Interviewer: The target is a HicB family protein from Bacillota.

Target sequence: MKVMYPALFEKEDSRYNVTFPDLPEAITCGDTLEQAIEMAKECLGLCLDVRKENKEEIPVMSDPSRINCANGTFVMMIEFDSIDFNKRYNKKAIRKNVTIPAWLNELAEEKNVNFSNVLQNALMKKLNI

Starting minibinder sequence: SQVKPVVEHFARYMSEEDQEEVFAYLDAGGDDNIDALLRFLEQFRDKYPKAYEALKRVLERMQ

Predicted structure:
Amino acid sequence: MKVMYPALFEKEDSRYNVTFPDLPEAITCGDTLEQAIEMAKECLGLCLDVRKENKEEIPVMSDPSRINCANGTFVMMIEFDSIDFNKRYNKKAIRKNVTIPAWLNELAEEKNVNFSNVLQNALMKKLNI
Amino acid sequence: SQVKPVVEHFARYMSEEDQEEVFAYLDAGGDDNIDALLRFLEQFRDKYPKAYEALKRVLERMQ
């Protein structure tokens, strides 16, 4: 799932400071514009995930055309992709109890198949991720 | 828990020496008590004021 939020970038000396009007806690920076954009994406995802875990409101993004930029600031839309974020930062494993045909289990065990690995790969393929 | 990834995000702006100290604290289980973690992080407030304030805001939401 992809969502976007406007971020305010301010160049200060040789660095870029980044804030999010819709998420006051989401503050970061970077030494270059490229790094600041990457840090803003990561910061956005972390802050949204914290809000979701706390069952807090996820705000609707502000209209970027209505954001007033002070001298030396500009607005960029920053995207959050929840699937990409979870792949990078959510490594928690959960047990699942499943049943398969006995003939299939016997063959898989003879070949020393890693059931968890096969299951994970099949799920990612099914979900097109 | 998201505590460790949050702290690691903001520690990237620190020196290598300071990052090692923060990561060692986290590896020792320092992410289990947010109040204790915030007290530990106060030592970096003057050296990394923007990172400290941002991290504090996020960690306080996780309590």

Designer: Every structure and binding outcome here is computed rather than measured.

Interviewer: The first candidate is H9F. The binder's His9, in helix 1, hydrogen-bonds to the target's Thr28 and Glu42 and nestles against Met39, Glu42, Cys43 and Leu46. Would the swap leave binding unaffected?

Designer: No, predicted binding drops, so the starting design remains the current lead. Phenylalanine cannot be placed reliably. It keeps a ring but has no nitrogens for hydrogen bonding, which suggests that this partly greasy site also needs a polar partner.

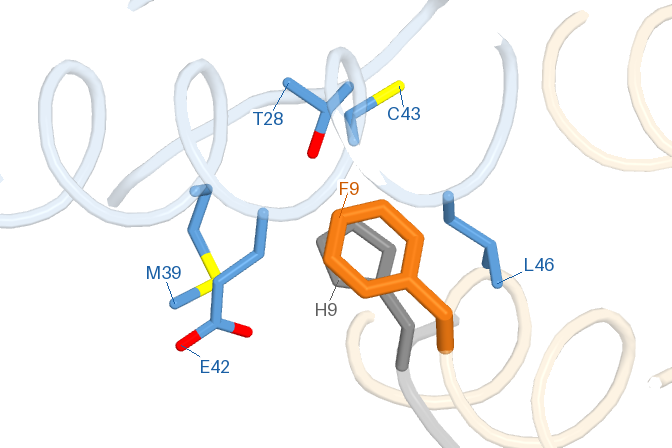
H9F beside target Thr28, Met39, Glu42, Cys43 and Leu46, with the old side chain gray, the new one orange and target residues blue. Here and below, any dashes link polar atoms that lie close in one sampled model; a bond that most other predictions lack is treated as absent in the text.

Interviewer: The binder's Gln2, in a loop, touches and hydrogen-bonds to the target's Asp49. Is Q2K an upgrade or a downgrade?

Designer: Neither; it is predicted to be a sideways move, and Gln2 stays. Lysine could in principle pair with the aspartate, but its position is too uncertain to say whether it does.

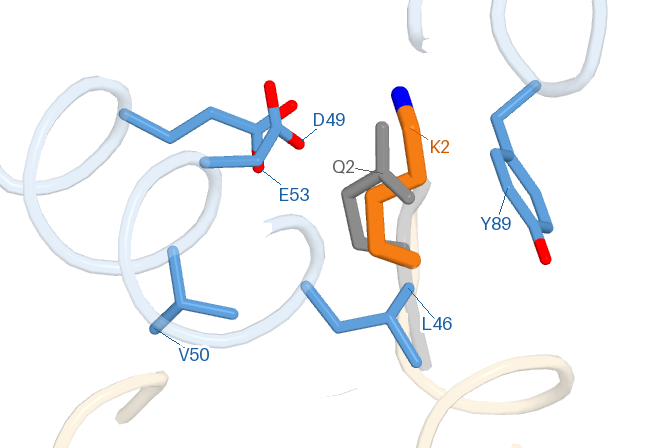
Q2K near target Asp49, Glu53 and Tyr89.

Interviewer: Lys50, in the binder's helix 4, forms a salt bridge with the target's Glu12. Does binding rise after K50V?

Designer: No, computed binding stays flat, and the swap is set aside. Valine's placement is unresolved, but it cannot form a salt bridge, so that pairing probably contributes little.

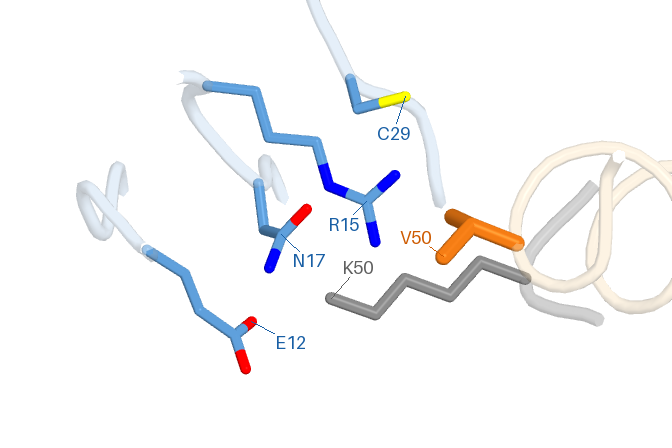
K50V with target Glu12, Arg15, Asn17 and Cys29.

Interviewer: In the same helix, Arg57 hydrogen-bonds to the backbone of the target's Pro24 and lies against Glu25 and Ile27. How should R57N rank against the current lead?

Designer: Level with it in predicted binding, so Arg57 stays. Asparagine keeps only the contact with Glu25. Arginine's other contacts seem dispensable, or are offset by the cost of holding a long, charged side chain in place.

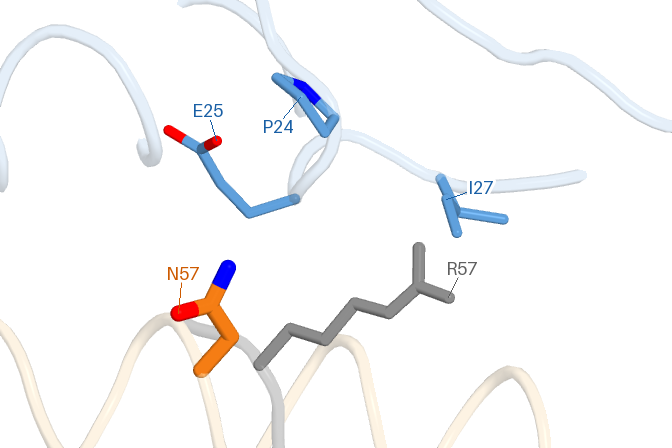
R57N beside target Pro24, Glu25 and Ile27.

Interviewer: The binder's Arg12, in helix 1, rests on the target's Met39 and forms a salt bridge with Glu42. True or false: with R12M, the binder no longer binds as well.

Designer: False; it is expected to bind just as well, and the current lead is unchanged. There is no dependable picture of the methionine, but the result suggests that a positive charge is optional here.

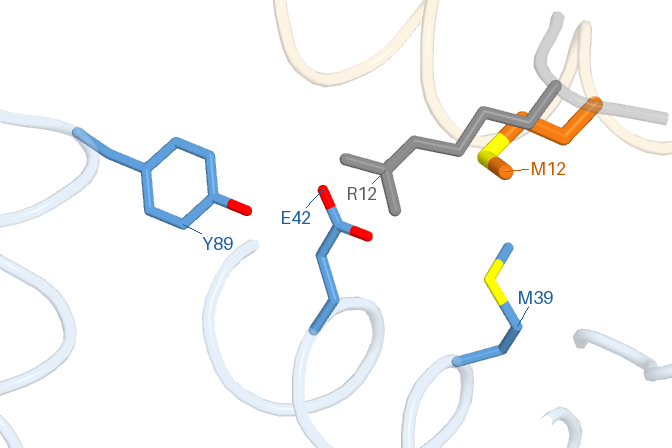
R12M with target Met39, Glu42 and Tyr89.

Interviewer: Its neighbor Tyr13 hydrogen-bonds to the target's Thr28 and the backbone of Cys29, and leans on Cys29 and Met39. Is Y13Q harmful or helpful to the complex?

Designer: Helpful, by prediction, and this candidate becomes the current lead. Gln13 sits against Cys29, while the binder's Gln2 trades its hydrogen bond to the target's Asp49 for one to the backbone of Tyr89. The contacts alone don't explain the gain. Perhaps a slimmer, flexible polar side chain fits this target strand better than a rigid ring.

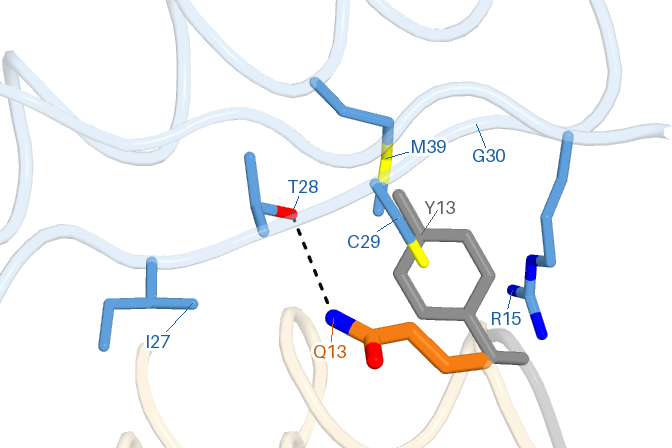
Y13Q near target Ile27, Thr28, Cys29 and Met39.

Interviewer: The binder's Arg57 now touches the target's Glu25 and still hydrogen-bonds to the Pro24 backbone. Is it true that R57M would leave binding unaffected?

Designer: No, modelled binding rises, and R57M is carried forward with Y13Q. Methionine keeps the Glu25 contact without the hydrogen bond. Elsewhere, binder Gln2 returns from target Tyr89 to Asp49, and binder Arg12 leaves target Met39. Since asparagine brings no gain, removing the charge may not be enough. A longer neutral side chain may cover this loop better, though the two swaps are made on different leads.

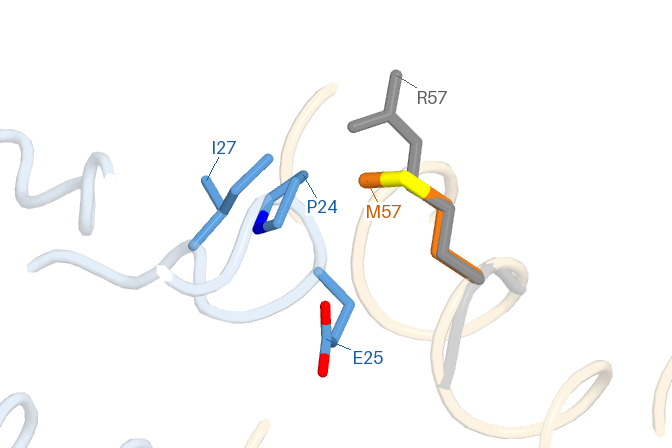
R57M beside target Pro24, Glu25 and Ile27.

Interviewer: With the binder's Gln2 again touching and hydrogen-bonding to the target's Asp49, is Q2R an upgrade or a downgrade?

Designer: Neither, in predicted binding, so Gln2 is kept. Arginine lies against Asp49 and forms salt bridges with it and the target's Glu53. As with lysine, the added charge brings no clear benefit, possibly because water competes for these groups at a mobile chain end.

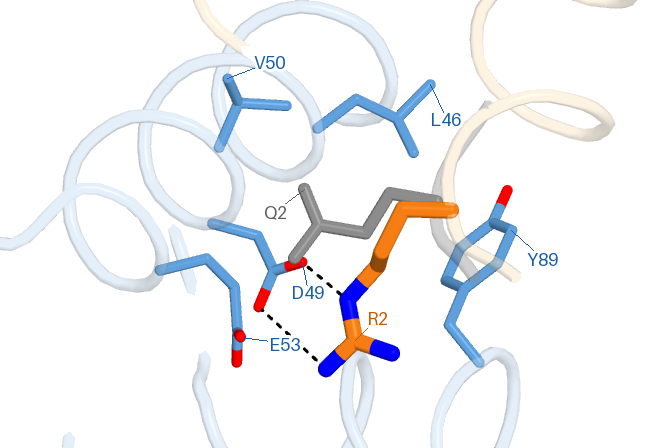
Q2R near target Asp49, Val50 and Glu53.

Interviewer: Arg61, in the binder's helix 4, rests on the target's Glu25 and forms salt bridges with Glu25 and Glu56. Its backbone hydrogen-bonds to target Asn54, and it sits near the like charge of target Arg51. Does binding rise after R61S?

Designer: No, it is predicted to fall, and Arg61 stays. Serine keeps the backbone bond and adds a side-chain hydrogen bond to Asn54, while binder Arg12 regains target Met39. But the salt bridges and the packing against Glu25 are gone. Together they apparently outweigh any repulsion from Arg51.

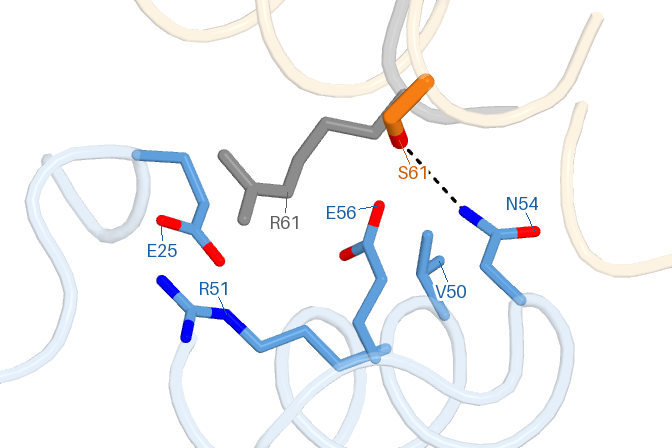
R61S among target Glu25, Arg51, Asn54 and Glu56.

Interviewer: Phe10, in the binder's helix 1, only grazes the target's Ile27. Where should F10Y rank against the current lead?

Designer: Above it in computed binding, so Tyr10 is adopted. It hydrogen-bonds to the backbone of Ile27. The likely advantage is that tyrosine preserves the ring while adding a hydroxyl that can reach the target's main chain.

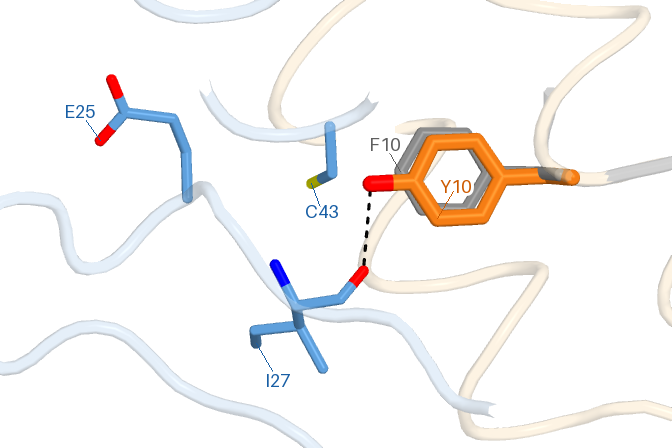
F10Y with target Glu25, Ile27 and Cys43.

Interviewer: Asn33 lies in a binder loop and makes no lasting contact with the target. True or false: N33D weakens binding.

Designer: False; predicted binding is about the same, and Asn33 stays. Aspartate doesn't engage the target either, so the new charge is probably too remote to matter.

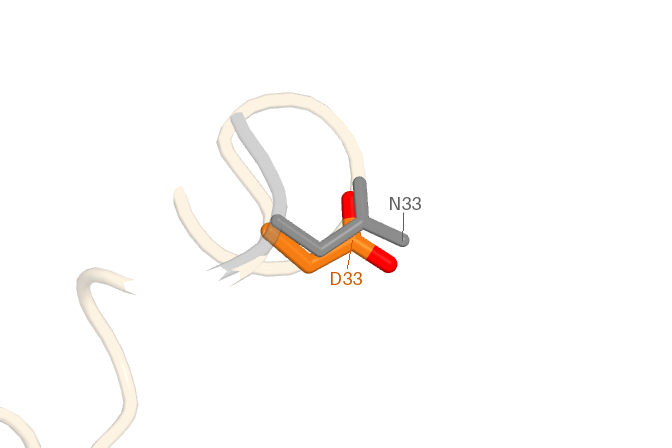
N33D, with no target residue close enough to be drawn.

Interviewer: Ala51, in the binder's helix 4, also has no consistent contact with the target. Is A51V harmful or helpful?

Designer: The prediction is helpful, and Val51 joins the current lead. It only brushes the target's Ile27, but contacts shift elsewhere. Binder Tyr10 moves its hydrogen bond from the backbone of target Ile27 to that of Glu25, binder Ser1 gains one to target Asp49, and binder Arg12 meets target Met39 again. Binder Pro5 leaves target Tyr89, and binder Gln13 loses a hydrogen bond it has to target Thr28 in the preceding lead. The slightly larger side chain may act indirectly, adjusting how the helices sit.

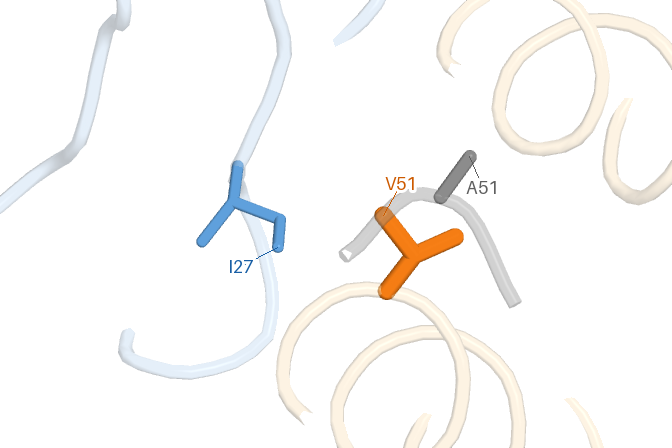
A51V beside target Ile27.

Interviewer: In this lead, the binder's Lys50 just skims the target's Ile27. Would K50Y leave binding unaffected?

Designer: No, predicted binding drops sharply, and Lys50 stays. Tyrosine makes the same faint contact, and binder Gln13 regains its hydrogen bond to target Thr28, so the contacts don't account for the loss. Given that valine is tolerated here in the starting design, the bulky ring is a likelier culprit than the missing charge.

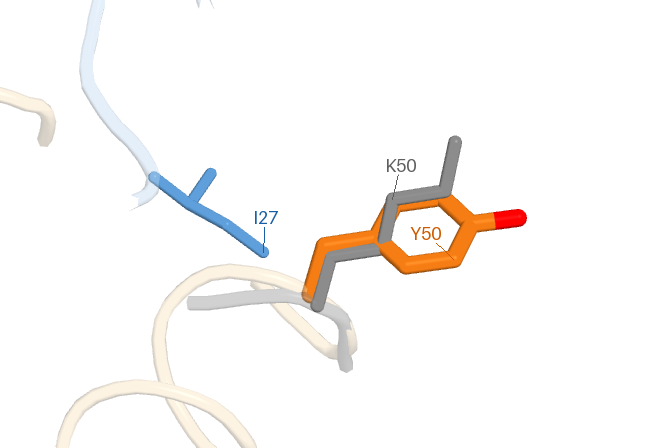
K50Y beside target Ile27.

Interviewer: Back to the binder's Val51, with its light touch on the target's Ile27. Is V51M an upgrade or a downgrade?

Designer: A large downgrade in modelled binding, so Val51 is retained. Methionine has no persistent target contact. Binder Ser1 loses its hydrogen bonds to target Asp49 and Glu53, and binder His9 loses its packing against target Thr28, although binder Gln2 and Pro5 regain target Asp49 and Tyr89, respectively. Size and shape may be what counts: alanine leaves room, valine fits, and the longer methionine disturbs its surroundings.

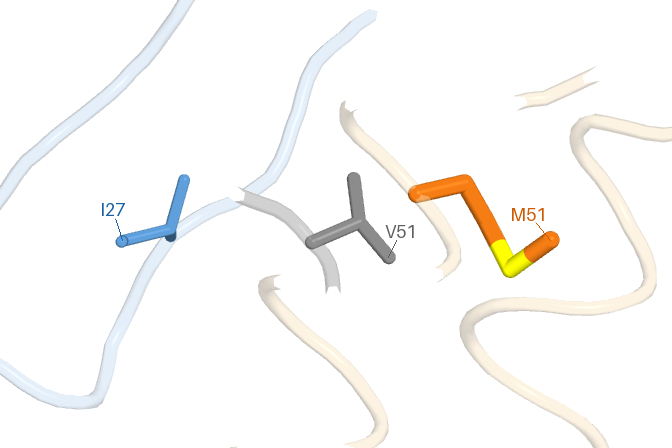
V51M beside target Ile27.

Interviewer: The binder's Met57 now lies across the target's Pro24 and Glu25. Does binding rise after M57Q?

Designer: No, it is expected to stay flat, and Met57 remains. Glutamine keeps only the Glu25 contact. It is neutral and about as long as methionine, which fits the idea that reach without charge matters more here than greasiness.

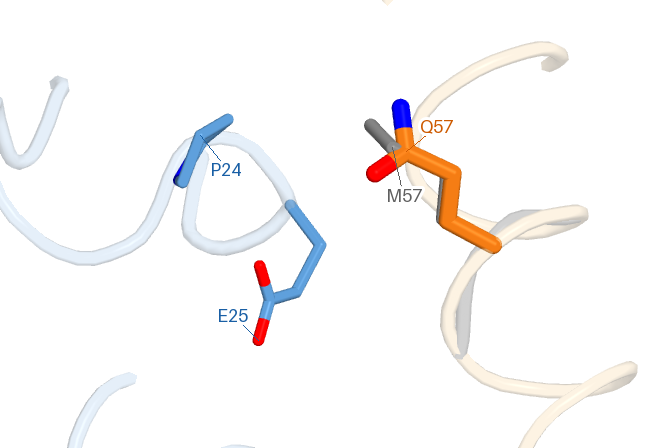
M57Q with target Pro24 and Glu25.

Interviewer: Ala54, in the binder's helix 4, sits against the target's Glu25 and Ile27. How should A54G rank against the current lead?

Designer: Far below it in predicted binding, so Ala54 stays. Glycine scarcely reaches either residue. Binder Ser1 again loses its bonds to target Asp49 and Glu53, and binder His9 its packing against target Thr28. Binder Gln2 gains a hydrogen bond to target Asp49, and binder Tyr10 bonds to the target's Ile27 backbone and touches Thr28, but these don't compensate. Removing the methyl probably leaves a gap, and glycine may also loosen the helix.

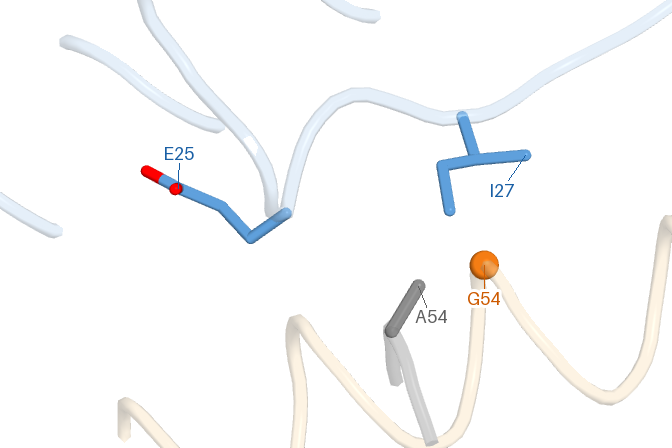
A54G beside target Glu25 and Ile27.

Interviewer: Which candidate ranks best overall?

Designer: The one carrying F10Y, Y13Q, A51V and R57M. Its predicted binding is far better than the starting design's, and its interface is modelled with confidence.

Final sequence: SQVKPVVEHYARQMSEEDQEEVFAYLDAGGDDNIDALLRFLEQFRDKYPKVYEALKMVLERMQ

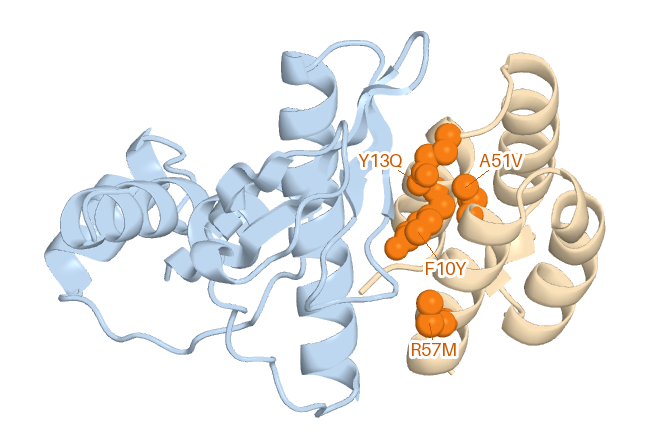
The whole final complex, with the target pale blue, the binder pale orange and the side chains changed by F10Y, Y13Q, A51V and R57M as orange spheres.

Interviewer: So what does this target want from a binder?

Designer: The predictions favor an interface carried by binder helices 1 and 4. In helix 1, they favor histidine at 9, which combines packing with hydrogen bonds to the target's Thr28 and Glu42. Tyrosine at 10 and glutamine at 13 supply polar groups that, in the final design, bond to the target's backbone at Glu25 and Ile27, respectively.

In helix 4, they favor compact side chains near the target's Ile27, with valine at 51 and alanine at 54. Binder position 57 suits a fairly long neutral residue, methionine or glutamine, and 61 suits an arginine that reaches the target's Glu25 and Glu56. Binder Val58 and Met62 cover target Val50, though no swap tests them.

The predictions argue against phenylalanine at binder position 9, tyrosine at 50, methionine at 51, glycine at 54 and serine at 61. Charge changes at 2, 12 and 33 make little computed difference, so a close fit and well-placed polar groups look more valuable than extra salt bridges at the edge.